The binder covered a surface of the Haemonchus 15 kDa excretory/secretory protein where a helical stretch, several strands and the neighbouring loops come together. Aliphatic and aromatic side chains lay exposed there among charged ones, mostly aspartates.

Target sequence: MFFAFAVLLIALATREAYGESQLNTKFILGSGNQVMFENINKEYNTHLKWDDDLAAKAMVEAVRPHYRLLWNTGDYFTIRNDKLFTKRYVGPLEEKVRLVLLNPFKKYADKLRQLPEGTTYGCNGFFDTDTMPNDNYLYVACVYNIPN

The starting binder was a 126-residue nanobody (VHH): QVQLVESGGGLVQAGDSLRLSCAASGRSGRILFDGWFRQALGKEREFVAVIVASNGTTYYTDSVKGRFTISRDNAKNTVYLQMNSLKPEDTAVYYCARLTTEADEERGRPVPEAYWGQGTQVTVSS

The predicted pose of the binder on its target:
């Protein structure tokens, strides 16, 4: 009996620690949502060209802790925001992304319209449905590389 | 708390290869990605490579694309960076990083957290 309880406790602790690496994280990763982000950006500028490497940068920029910088953003123009949605708010992902980007895109509307031909960009984000019991959090970023 | 320990750095010549390892241990919230970042003397830390925890998708900064490969060994809880065709411009301290989310019950929201290793020096001579 003692060994059976000890083995069970070790197995549970091992599974919990190991199981965190197996948790399914929900993302709005660019490869599955590139067209959505292109449609949103085309409303401001039709000359922008998607770049998968900037989408990867945008994935990390979307969740960057405000008080801890992860790396240098360099000369990129970056838009990021996050927004709470109660789990009762049922609607398509694109509607939620547009709500997250609404205010920062309004703020930078003229800059977005004036980005020159040859500008590349990528967008990405995380849709966290698991950390809080009653709310989802959507983090979004777009990163623009303006040519010289 | 998550602990990340890098190994595999060293002094090599241009054109050589190195393999960096990052062993992870401890408890964390939900893992979003593991990655490698680097910091050259007098410069800010910059992105090198990322692997997404949920599906294994990889991303690379332009200057290393085609030369570096990030990978994970889930059984060993270890992340690797295979660095081929090294150039003097790759000289830097390389850091392993893990990004997680955890509940902040006091504030009623999730909080992204970043964990860093101690760094390992890679020096590429001409």
């Amino acid at each position: 009996m003692f060994f059976a309880f000890a083995v069970l406790l070790i197995a549970l602790a091992t599974r919990e620690a190991y199981g965190e690496s197996q948790l399914n994280t929900k993302f709005i990763l660019g490869s599955g949502n590139q067209v959505m982000f292109e449609n949103i950006n085309k409303e401001y500028n039709t000359h922008l060209k998607w770049d998968d490497d900037l989408a990867a940068k945008a994935m990390v920029e979307a969740v960057r802790p405000h008080y801890r910088l992860l790396w240098n953003t360099g000369d990129y123009f970056t838009i990021r925001n996050d927004k709470l949605f109660t789990k009762r708010y049922v609607g398509p992902l694109e509607e939620k992304v547009r709500l997250v980007l609404l205010n920062p895109f309004k703020k930078y509307a003229d800059k977005l319209r004036q980005l020159p031909e040859g500008t590349t960009y990528g967008c990405n984000g995380f849709f966290d449905t698991d950390t809080m019991p009653n709310d989802n959090y959507l983090y979004v970023a777009c990163v623009y590389n303006i040519p010289n | 708390q998550v602990q990340l320990v890098e190994s595999g750095g060293g002094l090599v010549q241009a054109g050589d290869s190195l393999r960096l390892s990052c062993a992870a241990s401890g408890r964390s919230g939900r893992i979003l990605f593991d990655g490698w970042f680097r910091q050259a003397l007098g410069k800010e830390r910059e992105f090198v490579a990322v692997i997404v925890a949920s599906n294994g998708t990889t991303y690379y900064t332009d200057s290393v694309k085609g030369r570096f490969t990030i990978s994970r060994d889930n059984a060993k809880n270890t992340v690797y960076l295979q660095m081929n065709s090294l150039k003097p411009e790759d000289t830097a301290v390389y850091y392993c990083a893990r990004l997680t989310t955890e509940a902040d019950e006091e504030r009623g929201r999730p909080v992204p957290e970043a964990y860093w290793g101690q760094g390992t020096q890679v020096t590429v001579s001409s």

All structures and effects described here were computed, not measured. Residues are numbered sequentially along each chain, without an antibody numbering scheme. Each mutant was made from the incumbent, the best design up to that point, and compared with it.

Phenylalanine in place of the binder's Leu99, in CDR3, was predicted to bind more tightly. Leucine had only grazed the target's Val63, whereas the ring packed against both Val60 and Val63, probably covering this hydrophobic part of the helix more fully. The pose also shifted, bringing binder Phe37 onto Val60 and separating binder Arg30 from target Asp128. This mutant became the incumbent.

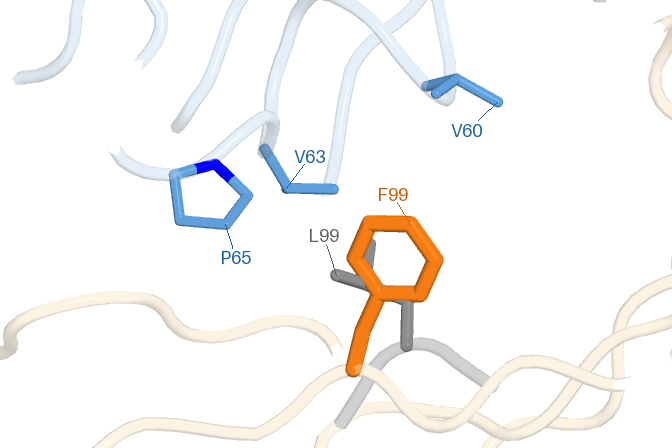
Phenylalanine in place of Leu99 near target Val60, Val63 and Pro65, with the old side chain gray, the new one orange and target residues blue. These views use one predicted model apiece and draw its polar contacts as dashes; the discussion ignores those that don't recur across predictions.

Tyrosine in place of Arg109, also in CDR3, ranked worse. Arginine had lain against the target's Tyr137 and formed a salt bridge with Asp82. Tyrosine kept only the packing, which suggested that a neutral ring was a poor substitute beside this acidic strand residue.

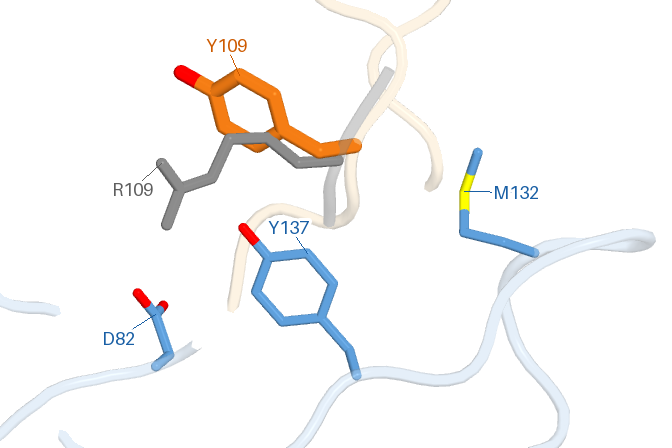
Tyrosine in place of Arg109, with target Asp82, Met132 and Tyr137.

With asparagine in place of Leu32 in CDR1 and arginine in place of Phe99, the mutant was predicted to bind far more weakly. Leu32 had rested on the target's Phe126, and Phe99 on Val60 and Val63. The mutant had no reliable modelled position. Both replacements set polar groups against hydrophobic surface, but their effects could not be separated.

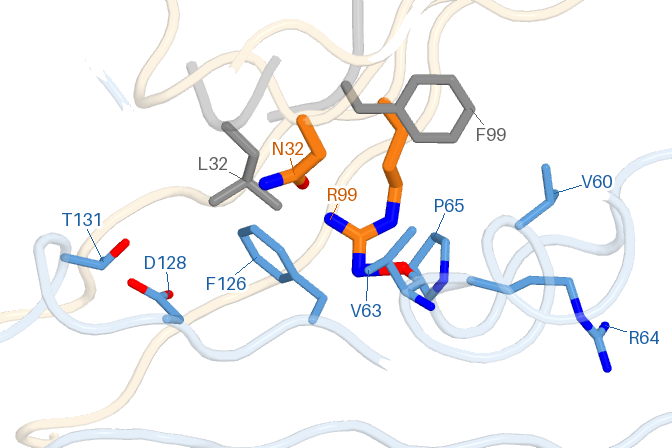
Asparagine in place of Leu32 and arginine in place of Phe99, with target residues including Val60, Val63 and Phe126.

Histidine in place of Arg109 ranked worse. It still touched the target's Tyr137 but, being shorter and mostly uncharged, made no salt bridge to Asp82. The pose moved, and new contacts from binder Phe99 and Trp116 to target Trp71 evidently did not compensate.

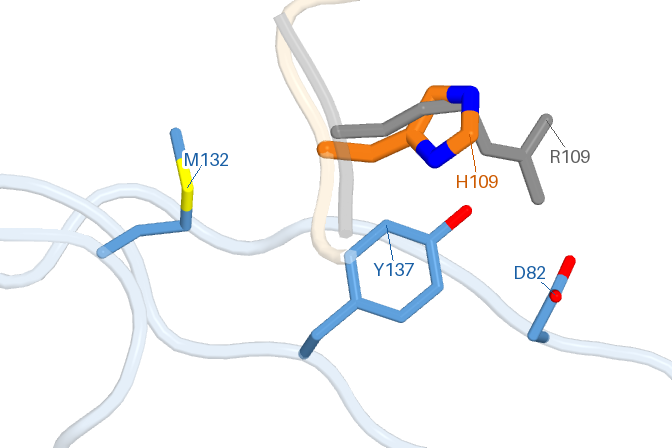
Histidine in place of Arg109, with target Asp82, Met132 and Tyr137.

Valine in place of Thr57, in CDR2, left the ranking about the same. Neither side chain made lasting contact with the target, so exchanging a hydroxyl for a methyl had little to act on. Thr57 stayed.

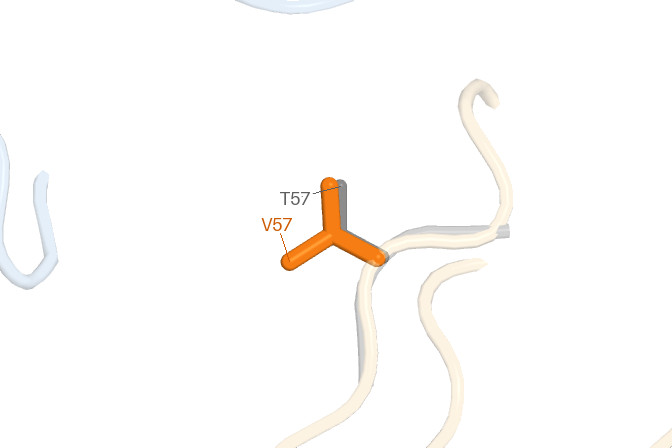
Valine in place of Thr57, with the old binder laid onto the new pose and no target residue close enough to draw.

Lysine in place of Arg109 made little difference to predicted binding. It packed on the target's Tyr137 without bridging to Asp82, and binder Trp116 gained contact with target Trp71. Since lysine held its rank where tyrosine and histidine had not, a long, positively charged side chain may have mattered more than the salt bridge itself. Arg109 was retained.

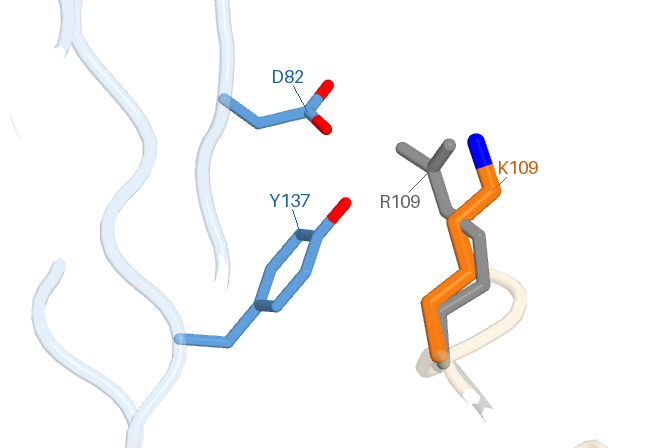
Lysine in place of Arg109, with target Asp82 and Tyr137.

Glutamate in place of Pro110, in CDR3, ranked far worse. Proline had nestled against the target's Thr131, Met132 and Tyr137, and without it the binder could not be placed with confidence. A carboxylate probably suited this largely nonpolar site poorly, and the loop also lost proline's backbone restraint.

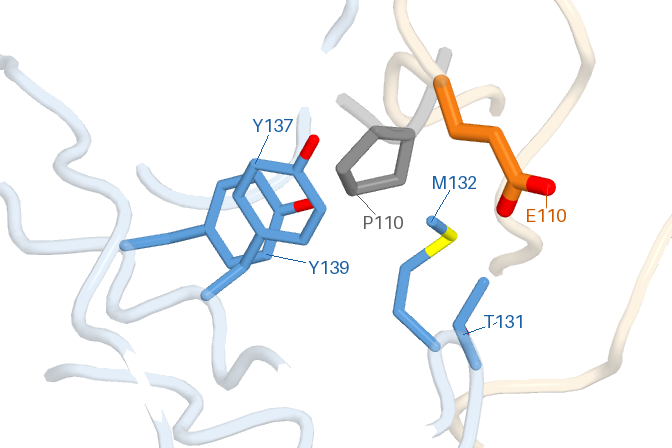
Glutamate in place of Pro110, with target Thr131, Met132, Tyr137 and Tyr139.

Glutamine in place of Leu32, together with tyrosine in place of Arg109, was predicted to bind far more weakly. No dependable pose emerged to compare with the old contacts to target Phe126, Asp82 and Tyr137. Tyrosine alone had cost less, so the additional loss pointed to glutamine, at least in this pairing, perhaps because an amide is a poor partner for the Phe126 ring.

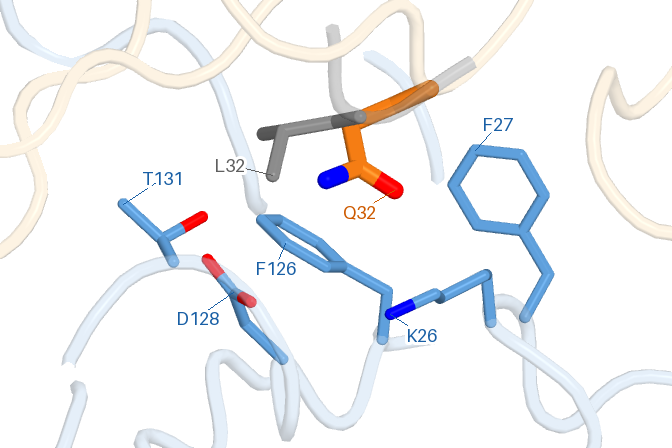
Glutamine in place of Leu32, with target residues including Lys26, Phe27 and Phe126.

Lysine in place of Pro110 ranked far worse. As with glutamate, the fit against target Thr131, Met132 and Tyr137 gave way to an uncertain placement. With both charges faring badly, the likelier cause was the loss of proline's compact, rigid, nonpolar ring.

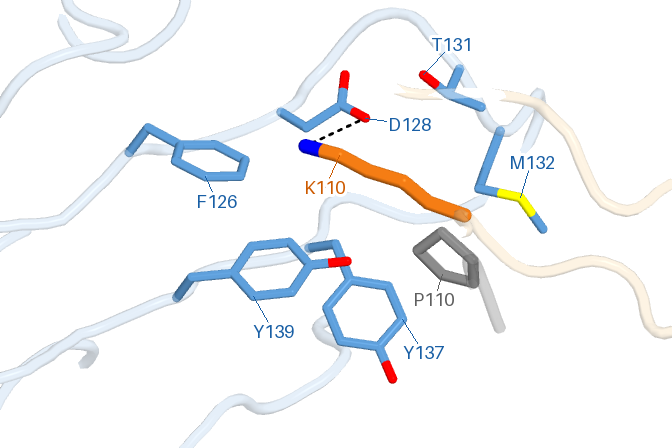
Lysine in place of Pro110, with target residues including Thr131, Met132 and Tyr137.

A CDR2 mutant with tyrosine in place of Val52 and leucine in place of Asn55 was predicted to bind far more weakly. Valine had packed against the target's Phe27, Ile28 and Phe126. In a shifted pose, tyrosine met Ile28 and Met59 but neither phenylalanine, and binder Tyr59 lost Ile28. Asn55 had merely brushed Phe27, and leucine made no lasting contact. Excess bulk at position 52 was a plausible cause, though it was not tested alone.

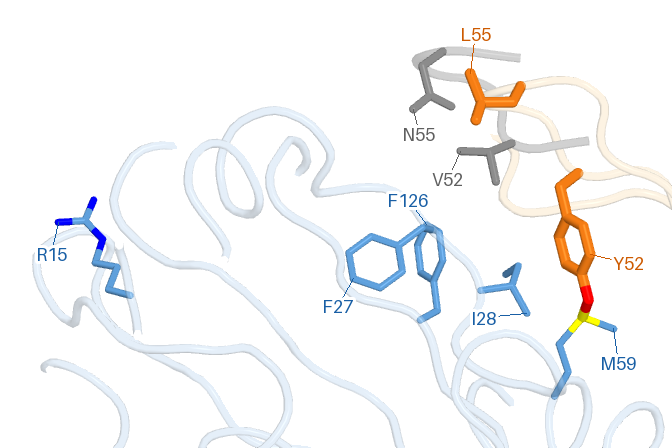
Tyrosine in place of Val52 and leucine in place of Asn55, with target residues including Phe27, Ile28, Met59 and Phe126.

Isoleucine in place of Leu32, combined with threonine in place of Ser54 in CDR2, ranked better. Isoleucine kept the target's Phe126 and also reached Val63, linking strand and helix. Serine had hardly touched Asp130, whereas threonine packed on target Lys26 and hydrogen-bonded to its backbone. The pose shifted, and binder Phe33 regained Val60. Either replacement or both could have brought the gain, and both entered the new incumbent.

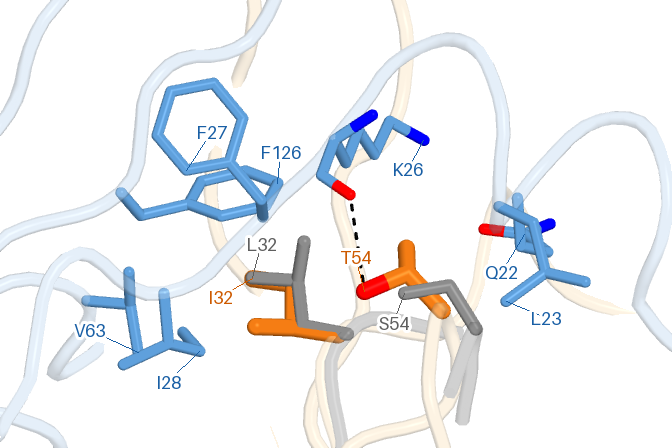
Isoleucine in place of Leu32 and threonine in place of Ser54, with the old binder laid onto the new pose and target residues including Lys26, Val63 and Phe126.

Asparagine in place of Arg30, in CDR1, was predicted to bind more tightly. Arginine had formed a salt bridge with the target's Asp130. Asparagine gave that up but stayed against Asp130, packed on Lys26, and hydrogen-bonded to Lys26, Asp128 and Thr131. A short amide that both donates and accepts hydrogen bonds seemed better matched to this mix of charges. Binder Thr101 also gained target Tyr139, and the mutant took over as incumbent.

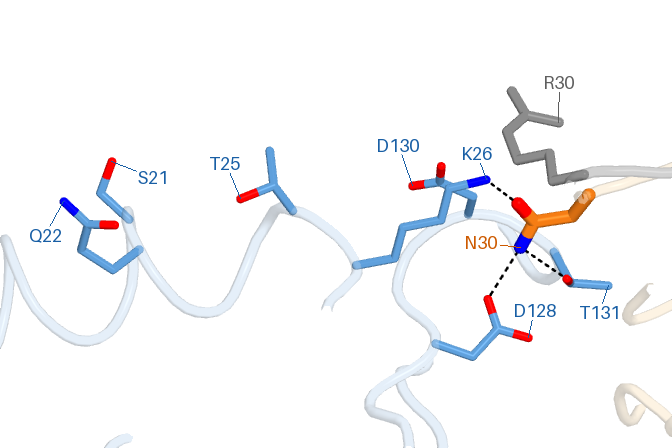
Asparagine in place of Arg30, with target residues including Lys26, Asp128, Asp130 and Thr131.

Proline in place of Ile31, in CDR1, ranked worse. The backbone of Ile31 had hydrogen-bonded to the target's Lys26, which proline scarcely touched. Proline lacks a backbone NH and restricts the loop's shape, and either could explain the loss. Binder Asn30 also lost its bond to Thr131, while Thr101 traded Tyr139 for Lys26 and Phe126.

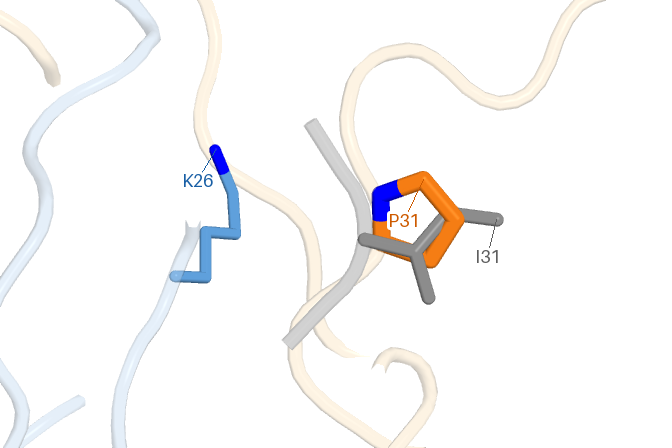
Proline in place of Ile31, with target Lys26.

With tyrosine in place of Pro110, the mutant was predicted to bind far more weakly. The larger ring still met the target's Thr131 and Met132 but lost Tyr137. Binder Thr101 parted from Thr131 and Tyr139, and Thr54 from Lys26. Charged and aromatic replacements had now all fared badly here, suggesting a need for proline's particular shape.

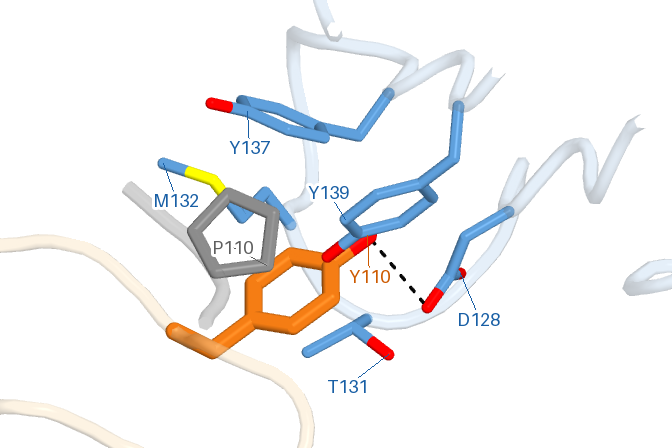
Tyrosine in place of Pro110, with target residues including Thr131, Met132 and Tyr137.

Aspartate in place of Asn55, in CDR2, ranked about level with the incumbent. Neither residue engaged the target steadily, so the added charge probably had no partner to attract or repel. Asn55 was kept.

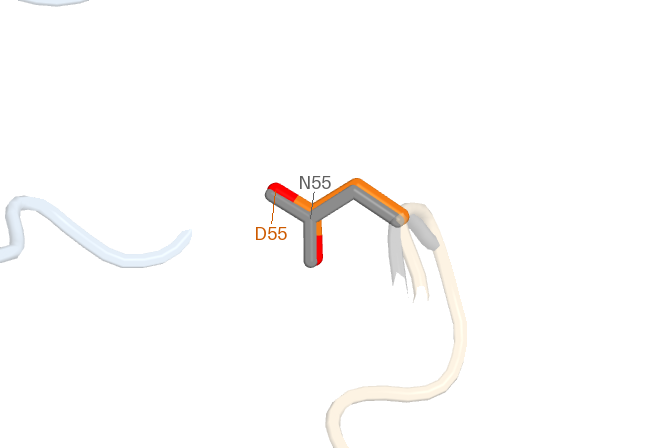
Aspartate in place of Asn55, with no target residue close enough to draw.

The best design overall carried Asn30, Ile32, Thr54 and Phe99. It ranked far better than the start, and its interface was confidently predicted.

Final sequence: QVQLVESGGGLVQAGDSLRLSCAASGRSGNIIFDGWFRQALGKEREFVAVIVATNGTTYYTDSVKGRFTISRDNAKNTVYLQMNSLKPEDTAVYYCARFTTEADEERGRPVPEAYWGQGTQVTVSS

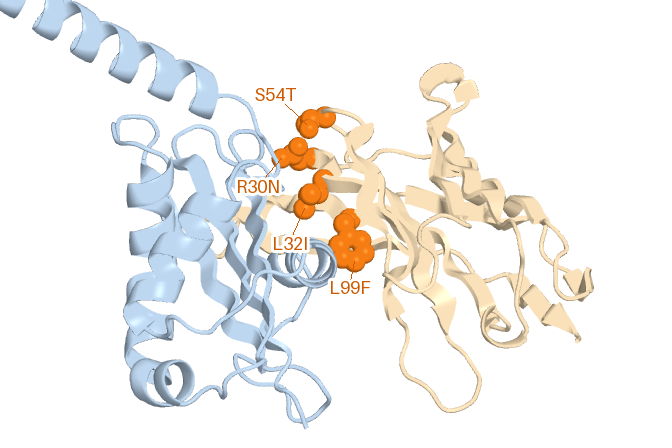
The whole final complex, with the target pale blue, the binder pale orange and the side chains that differ from the start as orange spheres.

The predictions favored hydrophobic cover for the target's Met59, Val60, Val63, Pro65 and Phe126. An aromatic ring at binder position 99 and a branched aliphatic residue at 32 supplied it, alongside Phe33, Phe37 and Phe47, while the small Val52 sat against target Ile28. Around target Lys26, Asp128 and Thr131, they favored short, neutral hydrogen-bonding residues: Asn30, supported by Thr54, Thr101 and the backbone of Ile31. In CDR3 they favored proline at 110, against target Thr131, Met132 and Tyr137, and arginine or lysine at 109, near Asp82.

Replacing Pro110, putting proline at 31 and putting a neutral ring at 109 all weakened predicted binding. Polar residues at 32 or 99 and bulk at 52 also looked best avoided, though that evidence came only from paired replacements. Conservative changes at 55 and 57, which made no steady contact with the target, had little predicted effect.